The target is a CoA-binding domain-containing protein from Symbiobacterium, possibly one domain of it: MAVNDPKTVAWVLDGPKVLAVVGLSDNPERPSYRVSAEMQRRGYRIVPVNPKGGEILGEKVYSSLREIPFPVDVVQVFRAPQYALDVVREIGEMVARPRVLWMQEGVVNDEAVAEAEALGLLTVQDRCLYKEALKAKG

The starting design is a 70-residue minibinder: QLTREDQEEVYQRYRPLRRRYSRLNARLAALGLYSAEELDDLWEAFESRAWRAWEREVERLARERRRRRR

Predicted starting complex, target first:
Amino acid sequence: MAVNDPKTVAWVLDGPKVLAVVGLSDNPERPSYRVSAEMQRRGYRIVPVNPKGGEILGEKVYSSLREIPFPVDVVQVFRAPQYALDVVREIGEMVARPRVLWMQEGVVNDEAVAEAEALGLLTVQDRCLYKEALKAKG
Amino acid sequence: QLTREDQEEVYQRYRPLRRRYSRLNARLAALGLYSAEELDDLWEAFESRAWRAWEREVERLARERRRRRR
């Protein structure tokens, strides 16, 4: 499997998906919020994940990936890069694993990628889904 | 308003800066001086600024391209 395979990116962009967004902030100025809001406007279901709980973008916030009671298509990582491996290991504990791990622009962690690939995940690293969606409309 | 080429060019220009910042953030984590929550916040604060810089530069390139077409 190749990191950042254009077919993987195209699959995520091709019609609405369920996106579990790890590290989604309630601050509208943050990339995690901006990306999630845009994808939500495009019909994607946003499933916020962070330890604080509550509600973001009108969606219930889950404290961890393990708490999500339904399948998700993509897990997005908006965490400092050194914590990306923790997210991958948490995916390994999910009953139903996503097809894609998407590490946001600025999140580079080769160890996390290697472990994700060992779990059979398709991986996008250091890319912004919002910006990729803008390019596709081009 | 922006071409795919303009967006990709600017994205690639800022990638080395992001990687340098990532290494710094990881070094701070290794020193044990900040919580994971603090480092996540610092990281995303940096990424917010990088996003704004990206927007400004992509917009500048678009204006320059329009001017040349006249």

Two binder helices face the site. The first meets charged target residues, including Glu105, Asp126 and Lys135. The second lies along target residues 29–35 and 78–83 and reaches Tyr130 and Lys131. All structures and outcomes here are computed predictions, and binding has not been measured. Each variant carries mutations in the binder and is compared with the parent sequence, the best design up to that point.

## Positions 7 and 47

What happens on changing glutamine 7 to tryptophan and glutamate 47 to threonine?

The modelled interaction is essentially unchanged, so the parent sequence stays. In the first helix, Trp7 adds target Leu134 to the Lys135 contact that glutamine makes. Thr47, like the glutamate, only grazes the target.

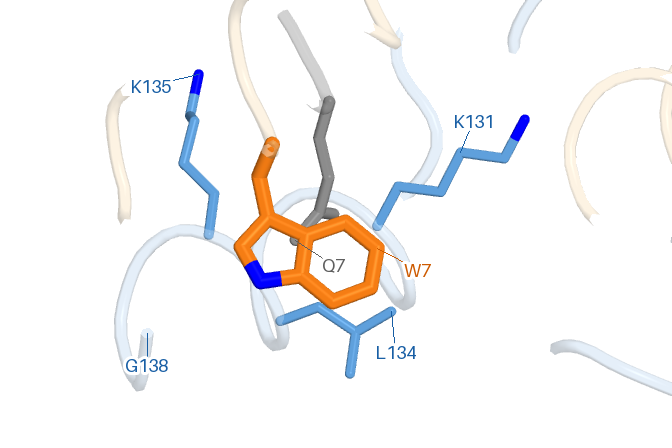
Glutamine 7 to tryptophan, with the old side chain gray, the new one orange, and target residues including Leu134 and Lys135 blue. Each close-up shows one of several predicted models, with close polar atoms joined by dashes; the description keeps to bonds found in a majority of the models.

## Positions 36 and 51

How does the binder fare with alanine 36 to isoleucine and tryptophan 51 to tyrosine?

It falls far behind in the prediction. Ile36 still meets target Tyr83. Trp51, however, lies against target Pro31, Arg34, Val35, Cys128, Tyr130 and Lys131, and tyrosine retains only Lys131. The smaller, more polar ring probably fills this pocket poorly, though neither mutation is tested alone.

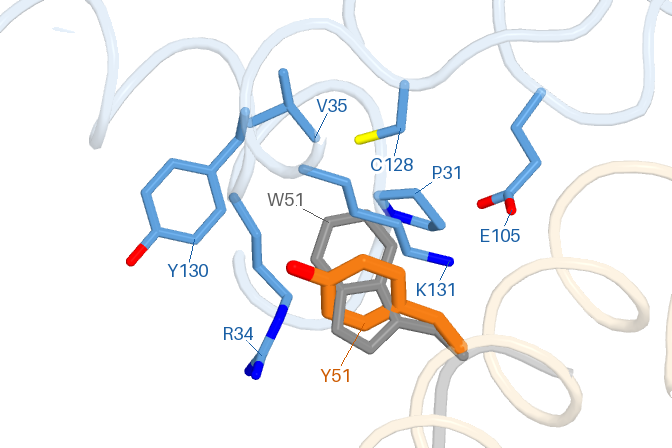
Tryptophan 51 to tyrosine among target Pro31, Arg34, Val35, Tyr130 and Lys131.

## Positions 44 and 45

What follows from glutamate 44 to leucine and alanine 45 to leucine?

Binding is predicted to weaken greatly, and the binder cannot be placed reliably. In the parent sequence, Glu44 rests against target Arg30 and Pro31 and hydrogen-bonds to Ser32, while Ala45 is marginal. Leucine's side chain cannot form those bonds, a plausible cause.

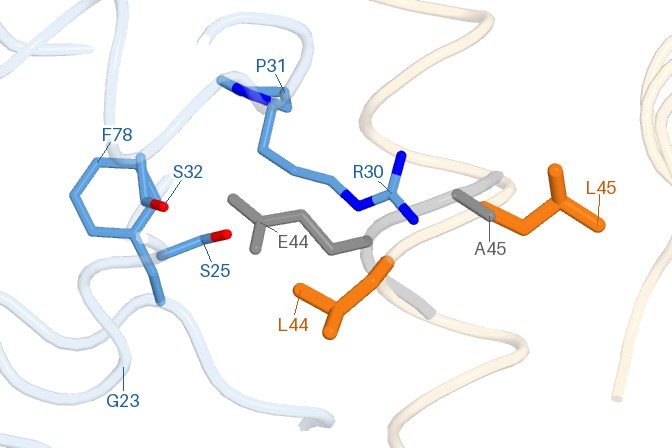
Glutamate 44 to leucine and alanine 45 to leucine near target Arg30, Pro31 and Ser32.

## Positions 29 and 43

What is the effect of alanine 29 to isoleucine with tryptophan 43 to glutamate?

The pair is computed to be highly unfavorable, leaving the binding arrangement uncertain. Ala29 hardly reaches the target, whereas Trp43 covers target residues 78–81 and Val107. A short, charged side chain is presumably a poor substitute on that largely nonpolar patch.

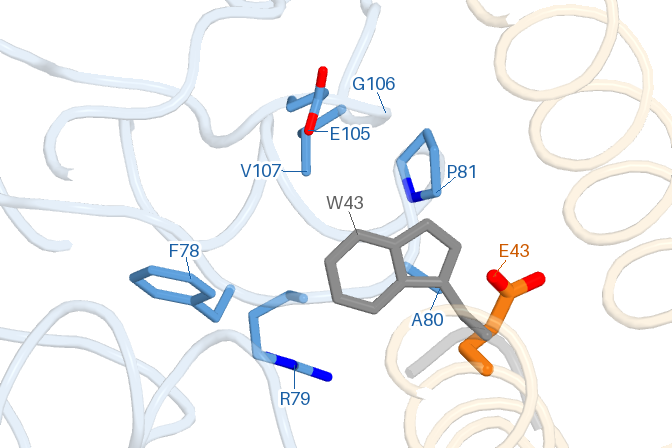
Tryptophan 43 to glutamate, overlaid on the parent's pose, with target Phe78, Pro81 and Val107.

## Positions 45 and 52

Do alanine 45 to glutamine and arginine 52 to asparagine make a difference?

The variant comes out about level in the prediction and is not kept. Position 45 still just brushes target Arg30. Position 52 trades a salt bridge with target Glu29 for a hydrogen bond to target Arg34, suggesting that the bridge is replaceable.

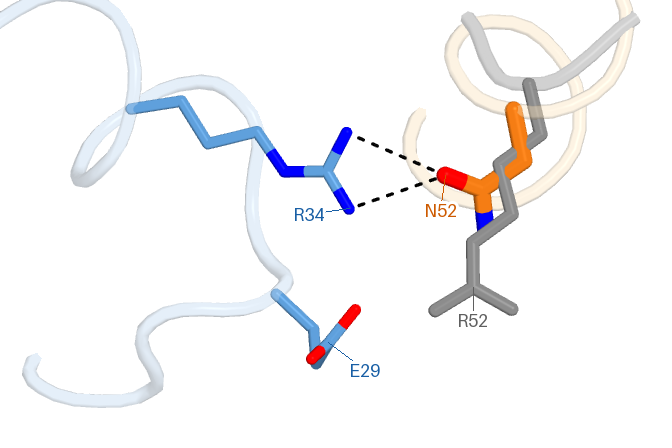
Arginine 52 to asparagine beside target Glu29 and Arg34.

## Positions 22 and 48

What comes of serine 22 to glycine and serine 48 to alanine?

The modelled interaction gets stronger, and this becomes the parent sequence. Ser48 hydrogen-bonds to the backbone of target Glu29; Ala48 instead sits against target Pro31, whose nonpolar ring may suit a methyl group. Position 22 remains marginal, and binder Glu37 and Leu39 lose their respective contacts with target Lys52 and Tyr83. Either mutation could account for the gain.

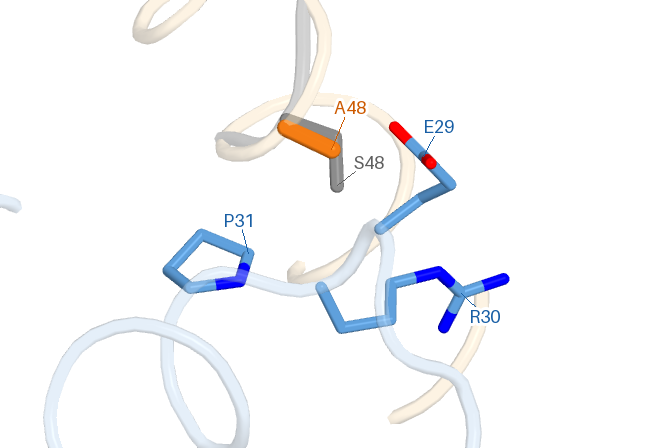
Serine 48 to alanine beside target Glu29, Arg30 and Pro31.

## Positions 25, 35 and 41

How do asparagine 25 to leucine, serine 35 to aspartate and aspartate 41 to leucine affect the design?

It is less likely to bind, by the model. Leu25 hydrogen-bonds to target Gln82 only through backbone, and position 35 stays peripheral. Leu41 loses aspartate's salt bridge to target Arg30, which may contribute to the decline.

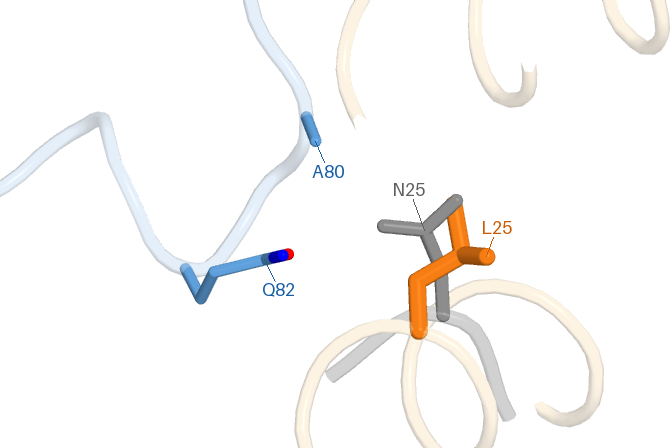
Asparagine 25 to leucine near target Ala80 and Gln82.

## Positions 8 and 35

Where do glutamate 8 to arginine and serine 35 to alanine leave the binder?

The modelled interaction gets much weaker. Glu8 forms salt bridges with target Arg127 and Lys135, while Arg8 finds no lasting partner. Loop position 35 gives up only a faint contact with target Tyr83, so the charge reversal is the likelier cause.

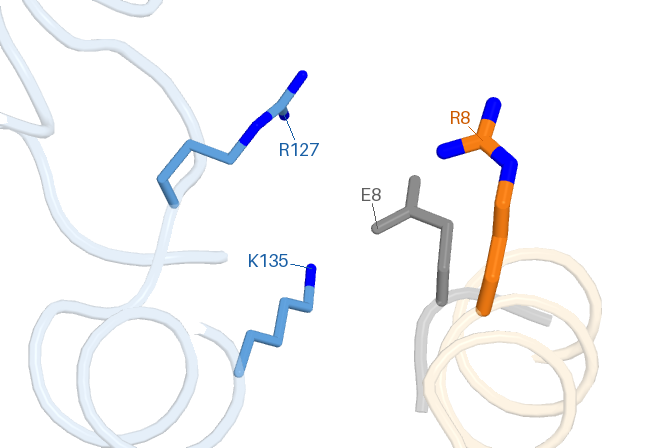
Glutamate 8 to arginine with target Arg127 and Lys135.

## Position 14

What does tyrosine 14 to serine do?

It is predicted to strengthen binding and is carried forward. Neither side chain makes steady contact with the target. Elsewhere, binder Glu37 regains its salt bridge to target Lys52, binder Arg18 loses one to target Glu105, and binder Tyr11 leans on target Asp126 instead of hydrogen-bonding to it. These mixed shifts do not explain the gain.

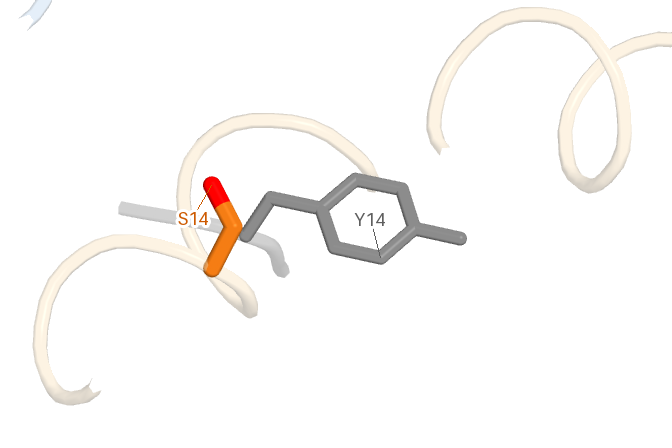
Tyrosine 14 to serine, with no target residue near enough to draw.

## Positions 40 and 51

How does a variant with aspartate 40 to glutamine and tryptophan 51 to phenylalanine compare?

It comes out behind in the prediction. Gln40 replaces the salt bridge to target Arg79 with a hydrogen bond, adds another to the target's Phe78 backbone and loses target Tyr83. Phe51 keeps most of tryptophan's pocket but misses target Cys128, so incomplete filling may be responsible.

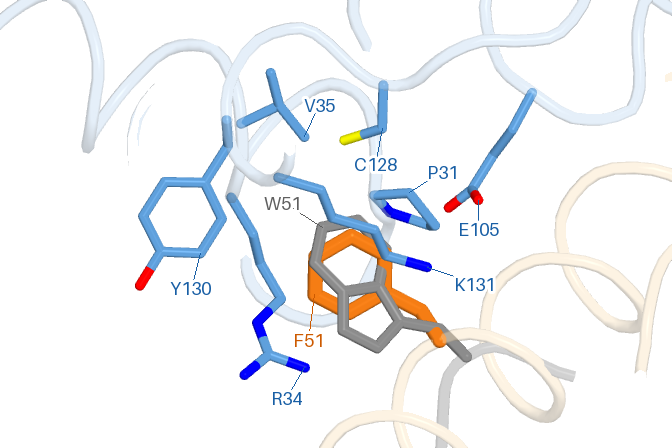
Tryptophan 51 to phenylalanine among target Pro31, Val35, Cys128 and Tyr130.

## Positions 4, 7 and 40

What results from arginine 4 to alanine, glutamine 7 to tryptophan and aspartate 40 to glutamine?

The combination is computed to be favorable and becomes the parent sequence. Ala4 preserves contact with target Lys135, and Trp7 lies against target Leu134 and Lys135, where Gln7 no longer has a steady hold. Gln40 again hydrogen-bonds to target Arg79 and the backbone of Phe78 and Ala80.

No single mutation can take the credit, and Trp7 also appears in an earlier neutral variant. Still, Gln40's presence here points to Phe51 as the preceding variant's liability.

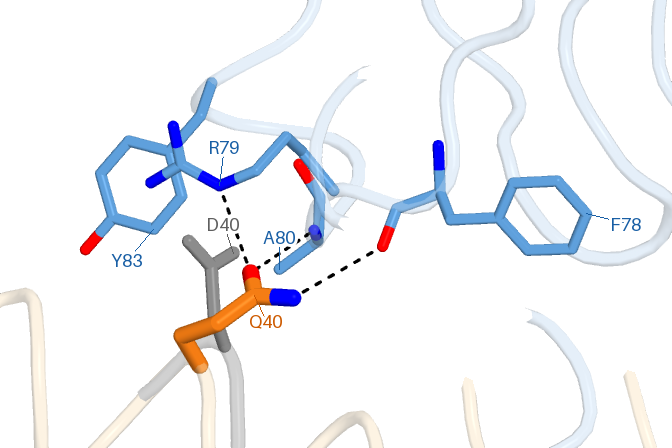
Aspartate 40 to glutamine beside target Phe78, Arg79, Ala80 and Tyr83.

## Positions 29, 40 and 47

What about alanine 29 to asparagine, glutamine 40 to isoleucine and glutamate 47 to tyrosine?

By the model, this variant is far less likely to bind, and no dependable complex emerges. Ala29 and Glu47 only skim the target, but isoleucine cannot reproduce Gln40's side-chain hydrogen bonds. That loss, or crowding by Tyr47, could be the reason.

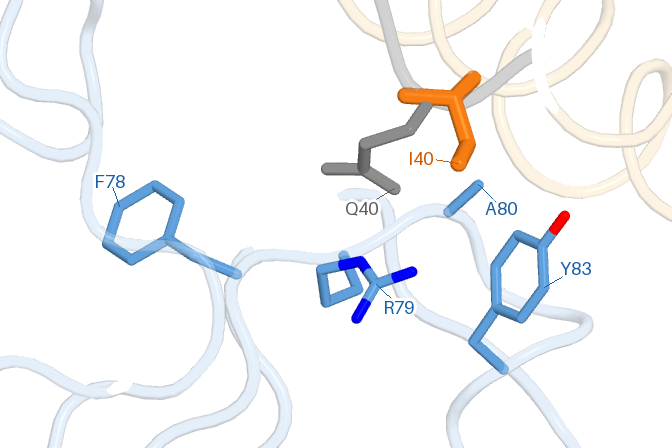
Glutamine 40 to isoleucine near target Phe78, Arg79 and Ala80.

## Positions 2, 40 and 48

How does the design respond to leucine 2 to asparagine, glutamine 40 to phenylalanine and alanine 48 to tyrosine?

Predicted binding weakens sharply, and the binder's placement is unresolved. Leu2 scarcely meets target Gly138. Phenylalanine lacks Gln40's hydrogen-bonding amide, and tyrosine may be too bulky for Ala48's place beside target residues 29–31.

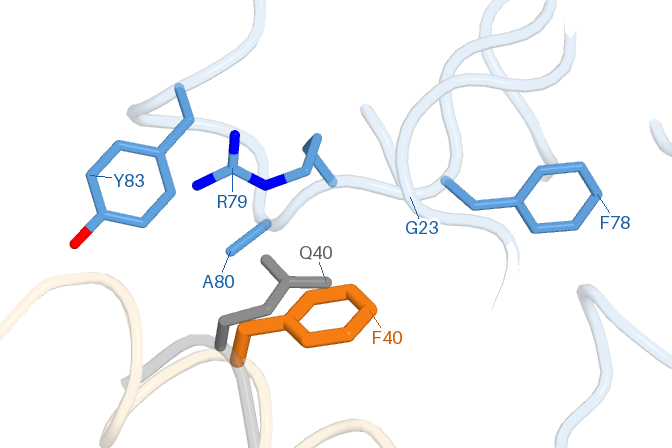
Glutamine 40 to phenylalanine, overlaid on the parent's pose, with target Phe78, Arg79 and Tyr83.

## Positions 15 and 47

What changes with arginine 15 to lysine and glutamate 47 to serine?

Predicted binding holds about steady, and the parent sequence remains. Lys15 loses arginine's salt bridge to target Asp126, but binder Arg18 forms one, perhaps compensating. Ser47 settles against target Pro31.

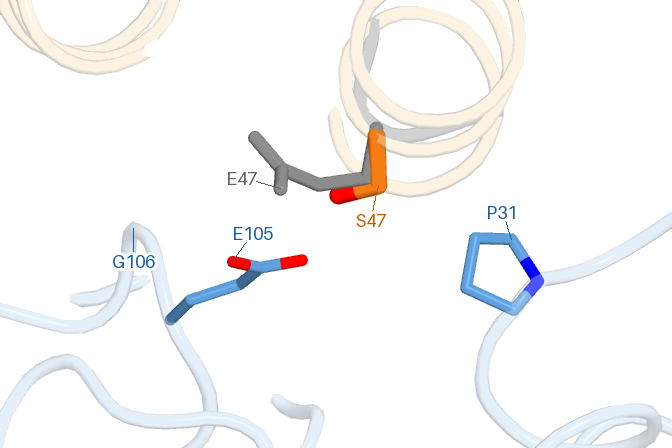
Glutamate 47 to serine near target Pro31, Glu105 and Gly106.

## Position 47

What does glutamate 47 to serine do alone?

It is computed to be roughly neutral and is not adopted. Serine contacts target Pro31 more fully than glutamate does, without evident benefit. This implies that Lys15 in the preceding variant is also close to neutral.

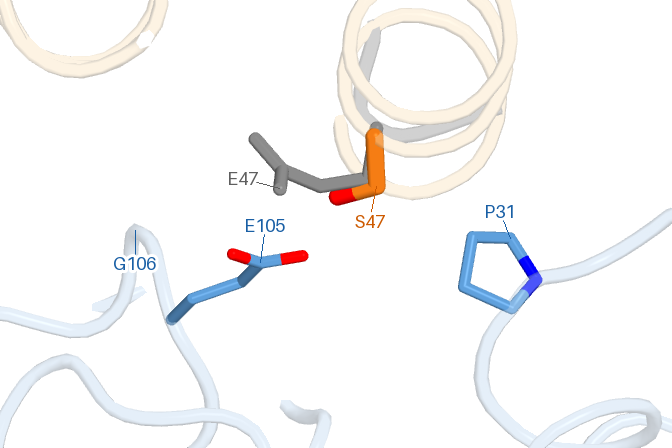
Glutamate 47 to serine, with target Pro31, Glu105 and Gly106.

## Position 26

How does alanine 26 to isoleucine turn out?

It is predicted to weaken binding, so alanine stays. Neither residue consistently touches the target from this first-helix position. Binder Arg19 gains a salt bridge to target Asp126 and binder Glu47 meets target Pro31, so the contacts leave the decline unexplained.

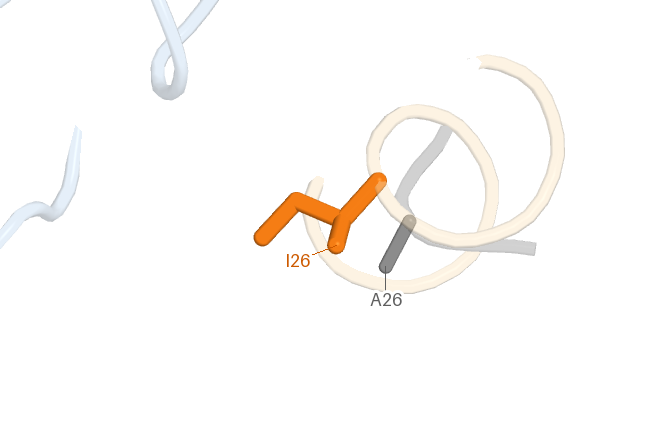
Alanine 26 to isoleucine, with no target residue close enough to show.

## What the target favors

The best design overall comes out far ahead of the start in the prediction, with a confidently modelled interface. It carries arginine 4 to alanine, glutamine 7 to tryptophan, tyrosine 14 to serine, serine 22 to glycine, aspartate 40 to glutamine and serine 48 to alanine.

Its sequence is: QLTAEDWEEVYQRSRPLRRRYGRLNARLAALGLYSAEELQDLWEAFEARAWRAWEREVERLARERRRRRR

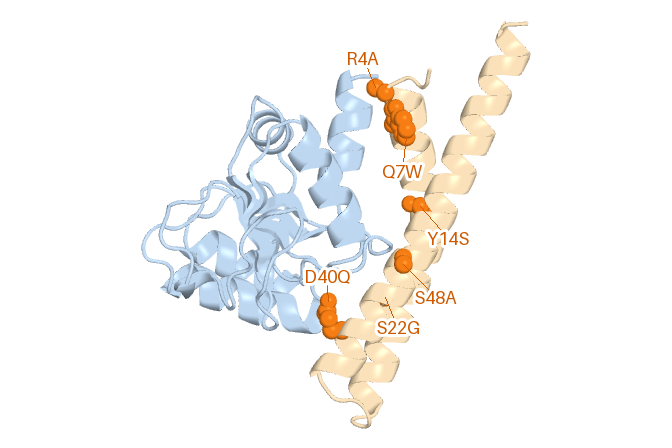
The final complex, with the target pale blue, the binder pale orange and the mutated side chains as orange spheres.

Most mutations come in groups, so preferences at single positions are largely inferred. The predictions favor two large aromatic anchors on the binder's second helix: Trp43 against target Ala80, Pro81 and Gly106, and Trp51 in the pocket around target Pro31, Cys128 and Tyr130. Nearby, they favor a hydrogen-bonding side chain at binder position 40 for target residues 78–80, acids at 41 and 44 for target Arg30, and a small residue at 48.

On the first helix, they favor an acid at 8 facing target Arg127 and Lys135, and accommodate tryptophan at 7 against target Leu134. Binder Tyr11, Arg15 and Arg18 cover the patch around target Glu105 and Asp126. Away from the interface, serine is preferred to tyrosine at 14, and alanine to isoleucine at 26.

By the model, the changes to avoid are replacing either tryptophan anchor, reversing the charge at 8, putting hydrophobic side chains at 40, 41 or 44, and adding a bulky ring at 47 or 48.